The target is the antibiotic biosynthesis monooxygenase from Exiguobacterium.

Target sequence: MIQLIARIKAHPGQAEQLAHVIEGVILPSRAESGCLTYQAHRAKNDTHVFYFYEQWRDQKAFDDHVASAHYQTYRTDSANLVSDRSLTFLQDVSK

Starting minibinder: MNRRHLSPRQERRFRRAVRKTIRLLKRYRRTATPEQRVYIDKGIRTGRRMLREGDTEELKDRLRENIYLAFEGDAAAYLELARAMARMDD

Modelled complex:
């Protein structure tokens, strides 16, 4: 299982447009057969910051997601809206 | 750090896969944007650490993170690098 959290931040004035673009990638991503969890949230105390929490069956499933048409469209549509992004792979604390 | 124990044959395959990944990163670097190069250079440094320190999940995850950040917008390059990394576990 691949588990991750991604953080992206919109440029000033671009938060609502970025939210729209993010909304469009959620359902297609959840529909992927390798997707176990796909959640997008907005930081309450900074309207420009968004978090993705994702679980994928395995590395191949995650790699297929990155290469998918809906992910590549999301990247194209968000390219000029995002000022910063990061990705952290996660593991359960008890493991 | 928890390095995976490898047979001599597995060690040769692992090192070969790491070197191939570094060569691909260097090739993509030639036409990369300044932003991509930041992550490519971190990836190359991580690959060199893997050659010194061995097969650990921490270093593989760090390398995957840098490849993702550099190439997530280029499906063909991303898949080529992901395939090269997958051979590290052969």
């Amino acid at each position: 299982m691949i588990q991750l959290i991604a953080r992206i931040k919109a440029h000033p004035g671009q938060a609502e447009q970025l939210a729209h673009v993010i909304e469009g990638v959620i359902l297609p991503s959840r529909a992927e057969s390798g997707c176990l969890t796909y959640q997008a949230h907005r930081a309450k105390n900074d309207t420009h910051v968004f978090y993705f929490y994702e679980q994928w069956r395995d590395q191949k499933a995650f790699d297929d997601h990155v290469a998918s048409a809906h992910y590549q469209t999301y990247r194209t549509d968000s390219a000029n809206l995002v000022s910063d992004r990061s990705l952290t792979f996660l593991q359960d604390v008890s493991k | 750090m928890n390095r995976r124990h490898l047979s001599p044959r597995q060690e040769r395959r692992f090192r070969r896969a790491v070197r191939k990944t570094i060569r691909l990163l260097k090739r993509y670097r030639r036409t990369a944007t300044p932003e991509q190069r930041v992550y490519i250079d971190k990836g190359i440094r991580t690959g060199r650490r893997m050659l010194r320190e061995g097969d650990t999940e921490e270093l593989k995850d760090r390398l995957r993170e840098n490849i993702y950040l550099a190439f997530e917008g280029d499906a063909a390059a991303y898949l080529e690098l992901a395939r090269a990394m997958a051979r590290m576990d052969d």

All structures and effects of mutations here are computed predictions rather than measurements.

The E65F/L79Y variant is predicted to be a much weaker binder than the parent sequence, here the starting design. In binder helix 3, Phe65 packs against target Leu87 and Phe89, which glutamate only grazed. In helix 4, Tyr79 keeps leucine's contacts with target Asp63 and Ala67 and adds a hydrogen bond to Asp64. These gains do not explain the loss, and the candidate is dropped.

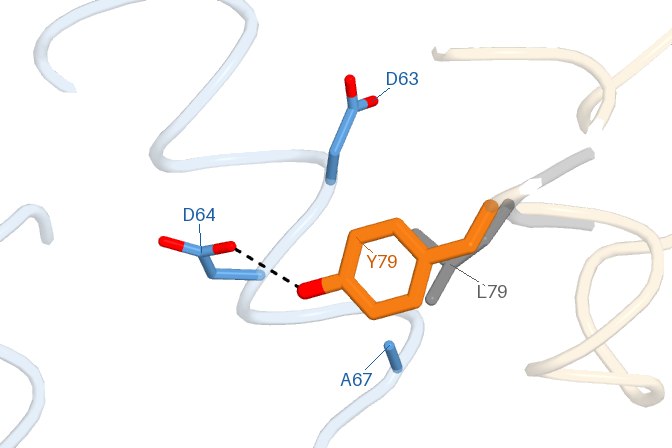
L79Y, with the old side chain gray, the new one orange, and target Asp63, Asp64 and Ala67 blue. Dashes in these pictures mark polar contacts in a single prediction; some don't hold up in repeat predictions, and the text doesn't count them.

Predicted binding after E35D/D74A deteriorates, so the parent stays. Binder position 35, in helix 2, has no stable target contact with either side chain, and loop position 74 only brushes target Gln72 before and after. The contacts offer no explanation.

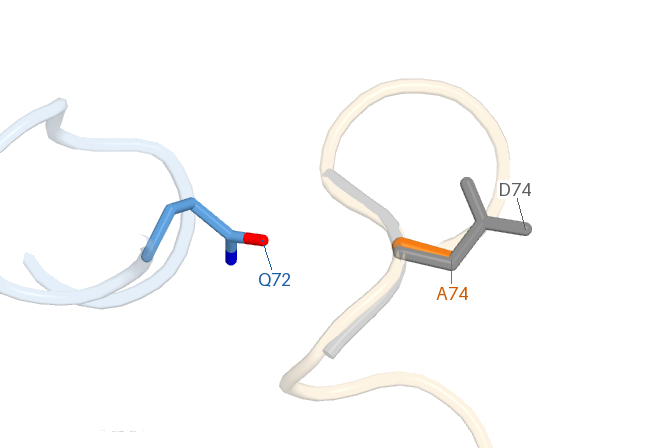
D74A beside target Gln72.

The modelled effect of G73N/Y78I on binding is a large reduction, and the candidate cannot be placed reliably on the target. Isoleucine cannot make the hydrogen bond from binder Tyr78, in helix 4, to target Asp63. Asparagine may also strain the binder loop where Gly73 skims target Gln72 and Arg75. Either mutation could be responsible.

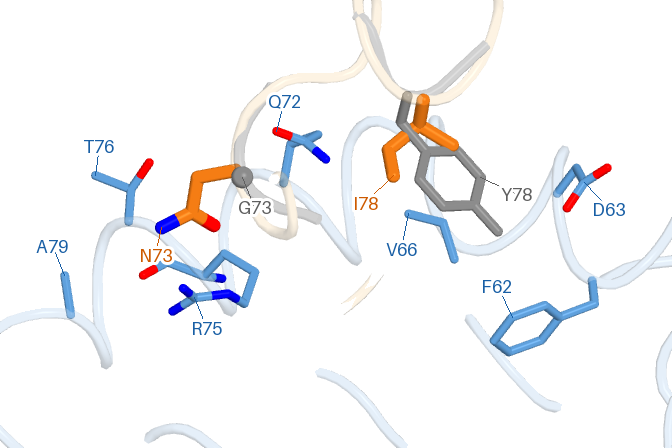
G73N/Y78I laid onto the parent's pose, near target Asp63, Val66, Gln72 and Arg75.

Carrying E65Y/Y78R, the predicted complex appears far less stable than the parent's, with no dependable binding geometry. Arginine removes the binder ring that lay against target Asp63 and Val66, while Tyr65 adds bulk near target Leu87 and Phe89. Their effects cannot be separated.

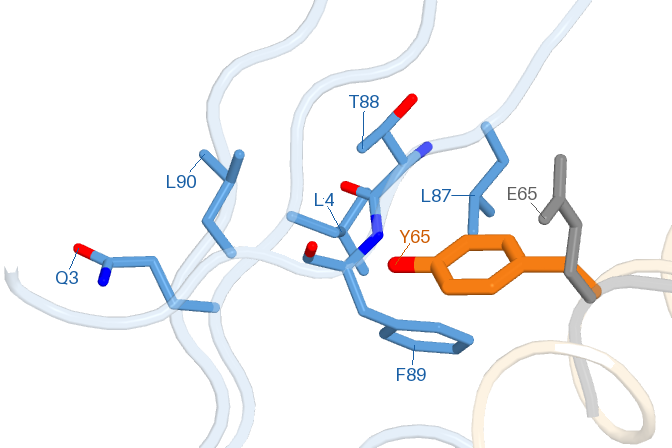
E65Y superimposed on the parent's pose, near target Leu87, Thr88 and Phe89.

For G73Q/A82N, computed binding is much lower, and the binder's placement is uncertain. The binder again loses its flexible loop glycine, and a polar amide replaces the Ala82 methyl that rested on target Asp63. Either might disturb the fit.

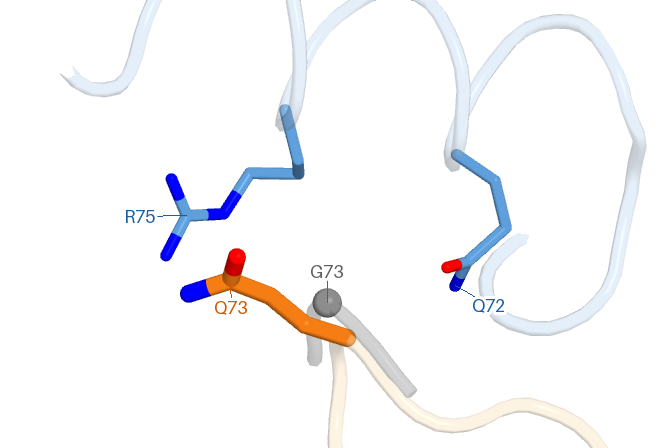
G73Q with target Gln72 and Arg75.

The G43A/A75G variant is expected to bind more weakly than the parent sequence. Binder position 43, in helix 2, makes no lasting target contact either way. In helix 4, Gly75 forms a backbone hydrogen bond to target Gln72 but gives up alanine's packing on target Ala67 and Gln72. Losing the methyl plausibly costs both fit and helix stability.

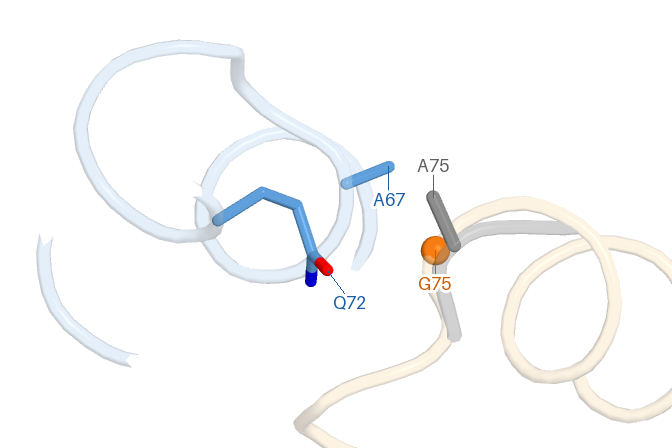
A75G with target Ala67 and Gln72.

Modelled binding after E65W/Y68I declines. Binder Trp65 rests on target Phe89. Binder Ile68, in helix 3, reaches target Phe62 and Phe89 but loses tyrosine's contacts with Val66, Tyr71 and Leu87. A short, branched side chain probably fills this hydrophobic patch less well than a ring, though the tryptophan may contribute.

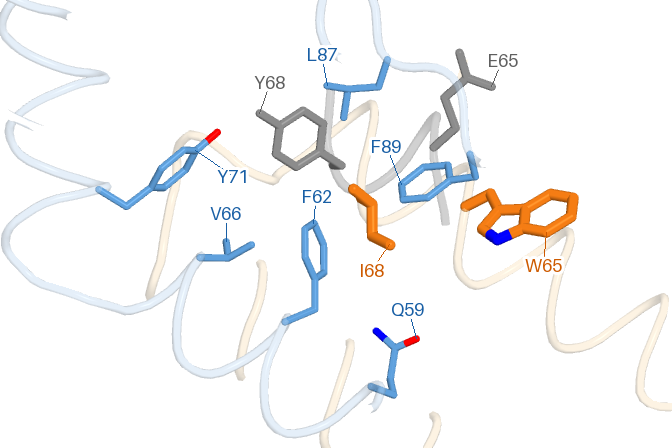
E65W/Y68I among target Phe62, Val66, Tyr71, Leu87 and Phe89.

The predicted effect of Y68F/A82M, judged against the parent sequence, is a large improvement. Binder Phe68 keeps the ring's packing on target Phe62, Val66, Tyr71 and Leu87, shedding the hydrogen bond to Tyr71. Binder Met82 retains target Asp63 and extends to Gln59. Elsewhere, binder Glu35 gains a salt bridge to target Arg85, and binder Leu69 meets target Ser86. A nonpolar ring may suit the patch better, and methionine may cover more surface, but neither is tested alone. This candidate becomes the parent.

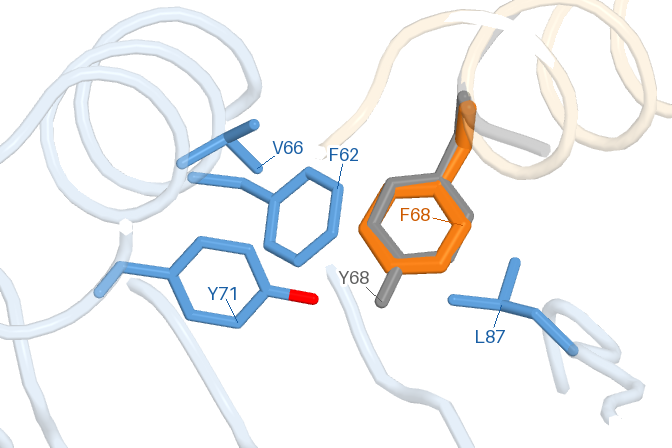
Y68F among target Phe62, Val66, Tyr71 and Leu87.

With A75Y/Y78K, the modelled complex appears much less stable than the new parent's and has no reliable arrangement. Tyrosine may be too large where binder Ala75 meets target Ala67 and Gln72. Lysine could in principle pair with target Asp63, but lacks the flat packing face of binder Tyr78.

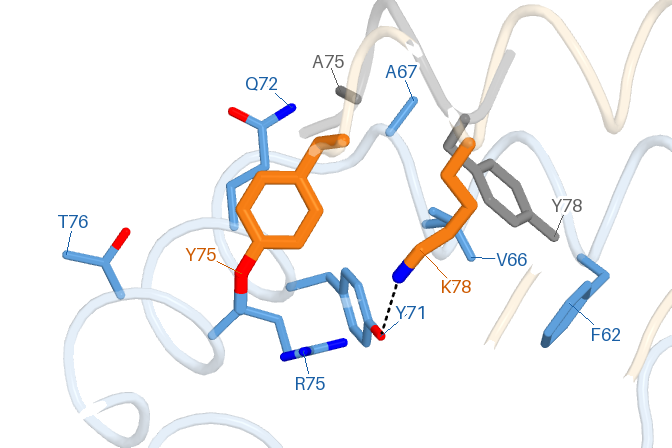
A75Y/Y78K near target Val66, Ala67, Tyr71 and Gln72.

For E72G/A86S, predicted binding is higher, and both mutations join the parent sequence. In the binder loop, Gly72 keeps the backbone hydrogen bond to target Gln72 but loses glutamate's hydrogen bond to target Tyr71 and salt bridges to Arg75 and Arg85. Binder Glu35 also loses its salt bridge, and position 86, in helix 4, still has no persistent contact. The contacts do not explain the gain; perhaps glycine lets the loop relax.

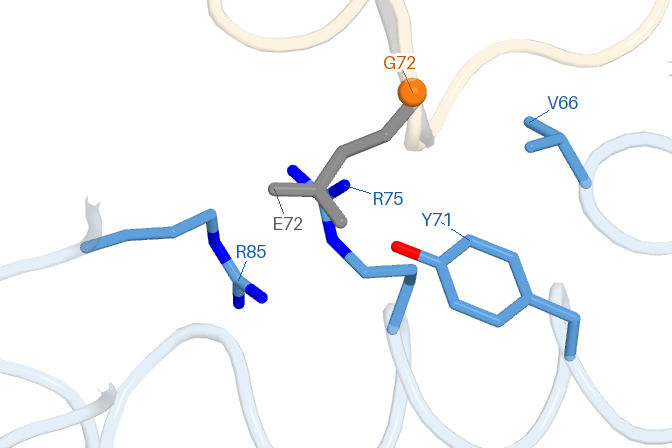
E72G with target Val66, Tyr71, Arg75 and Arg85.

The G72M/G73R variant is computed to be a far weaker binder than this parent. Binder Met72 adds packing on target Arg75, while Arg73 hardly reaches the target. Binder Arg64, Glu65 and Leu69 lose their packing on target Phe89, Leu87 and Arg85, respectively, suggesting that a loop stripped of both glycines shifts helix 3.

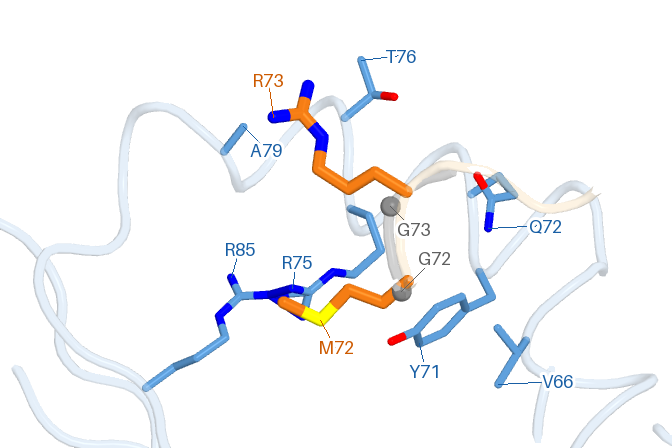
G72M/G73R near target Gln72, Arg75, Ala79 and Arg85.

Expected binding after L69H/M82F deteriorates sharply. Binder His69 keeps leucine's packing on target Arg85 and Ser86 and adds a hydrogen bond to the Arg85 backbone. Binder Phe82 touches target Gln59 and Asp63, as methionine did. The contacts leave the loss unexplained, although rigid rings may fit these sites poorly.

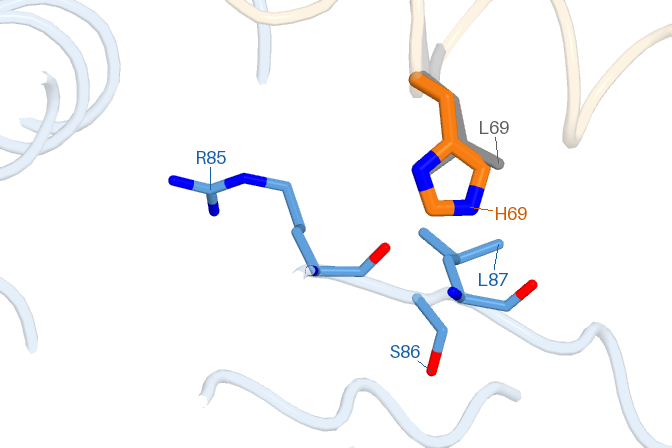
L69H against target Arg85, Ser86 and Leu87.

The computed effect of E65F/L79Y, now made in the current parent, is again a large reduction. Binder Phe65 rests on target Phe89 instead of Leu87, and binder Tyr79 trades packing on target Asp63 for a hydrogen bond to Asp64. Binder Arg64 and Leu69 lose their hold on the target strand, so the added bulk may displace helix 3.

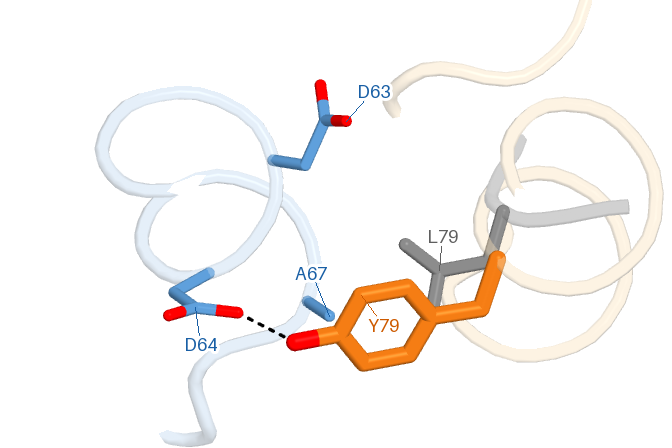
L79Y with target Asp63, Asp64 and Ala67.

Carrying R64D/A75L, the predicted complex appears far less stable than the parent's, and its geometry is unresolved. Aspartate reverses the charge at binder position 64 and removes the long side chain that lay on target Phe89. Leucine may crowd target Ala67 and Gln72.

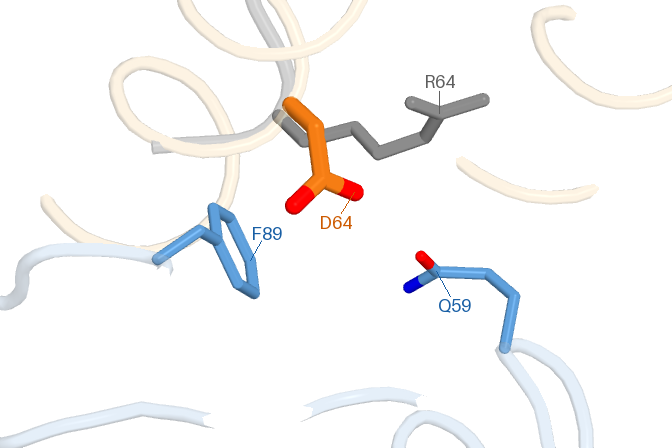
R64D overlaid on the parent's pose, with target Gln59 and Phe89.

For A75M/M82K, modelled binding is much lower. Binder Met75 adds contact with target Val66, and binder Lys82 exchanges methionine's packing for a salt bridge to target Asp63. However, binder Tyr78 and Leu79 both lose that aspartate. Bulk at 75 may lever helix 4 away, or lysine may compete for the carboxylate.

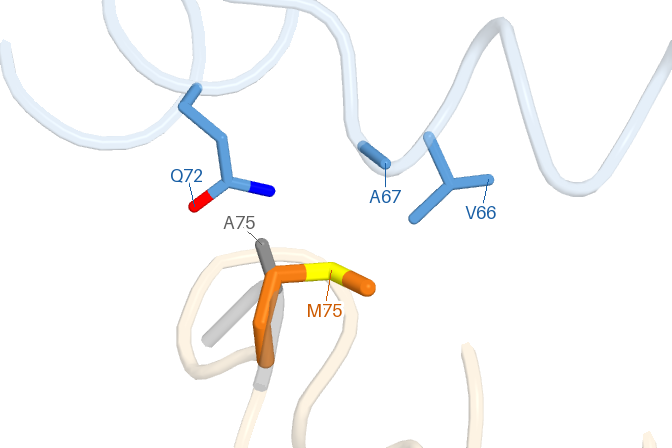
A75M against target Val66, Ala67 and Gln72.

The F68D/L79F variant is predicted to bind far more weakly than the parent sequence. Binder Asp68 loses target Val66 and Tyr71 and puts a charge against Phe62 and Leu87, probably at a high cost in desolvation. Binder Phe79 keeps leucine's partners, but nearby Ala75 loses its packing and Met82 separates from target Asp63.

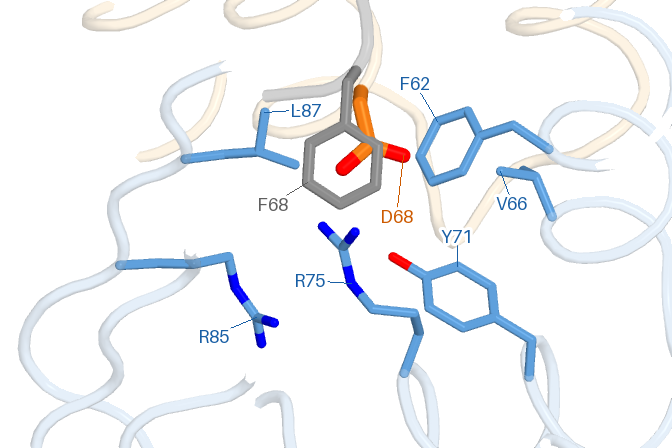
F68D among target Phe62, Val66, Tyr71 and Leu87.

Computed binding after L69I/A75L worsens. Binder Ile69 still lies on target Arg85 and Ser86 and adds a backbone hydrogen bond to Arg75. Binder Leu75 trades target Gln72 for Val66, while binder Leu79 loses target Asp63 and Ala67, again suggesting that bulk at 75 unseats helix 4. The loss is milder than with R64D/A75L, hinting that R64D does harm of its own.

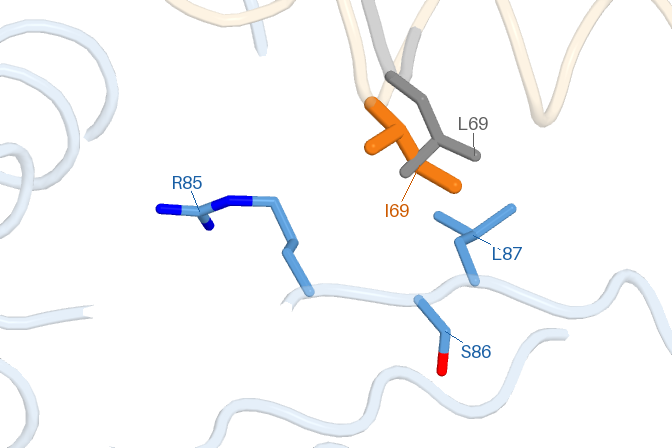
L69I against target Arg85, Ser86 and Leu87.

The best design carries Y68F/E72G/A82M/A86S. Its interface is confidently modelled, and it is predicted to bind far better than the starting design.

Final sequence: MNRRHLSPRQERRFRRAVRKTIRLLKRYRRTATPEQRVYIDKGIRTGRRMLREGDTEELKDRLRENIFLAFGGDAAAYLELMRAMSRMDD

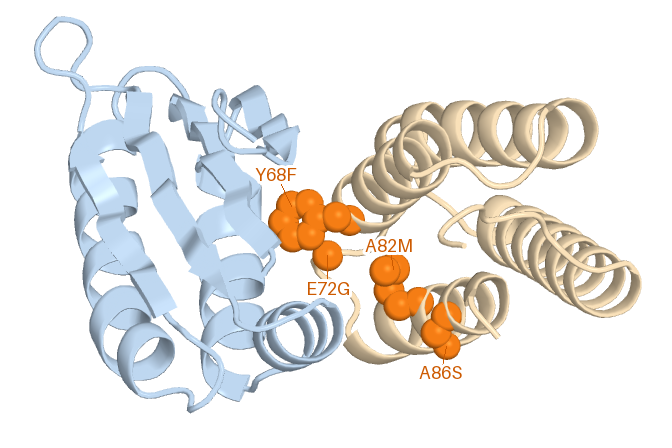
The final complex, with the target pale blue, the binder pale orange and the mutated side chains as orange spheres.

Against this target, the predictions favor a nonpolar ring at binder position 68, seated among target Phe62, Val66, Tyr71 and Leu87. Along helix 4 they favor a small Ala75, a hydrogen-bonding aromatic Tyr78, an aliphatic Leu79 and a flexible Met82, together covering target Gln59, Asp63, Val66, Ala67 and Gln72. Binder Arg64, Glu65 and Leu69 line the target strand from Arg85 to Phe89, and the loop fares best with glycines at 72 and 73.

The predictions disfavor charge at binder position 68, rings at 65 or 79, anything larger or smaller than alanine at 75, and replacement of Gly73 or Tyr78. Extra salt bridges and hydrogen bonds do not reliably help. Because every candidate changes two residues, each single-position preference remains an inference.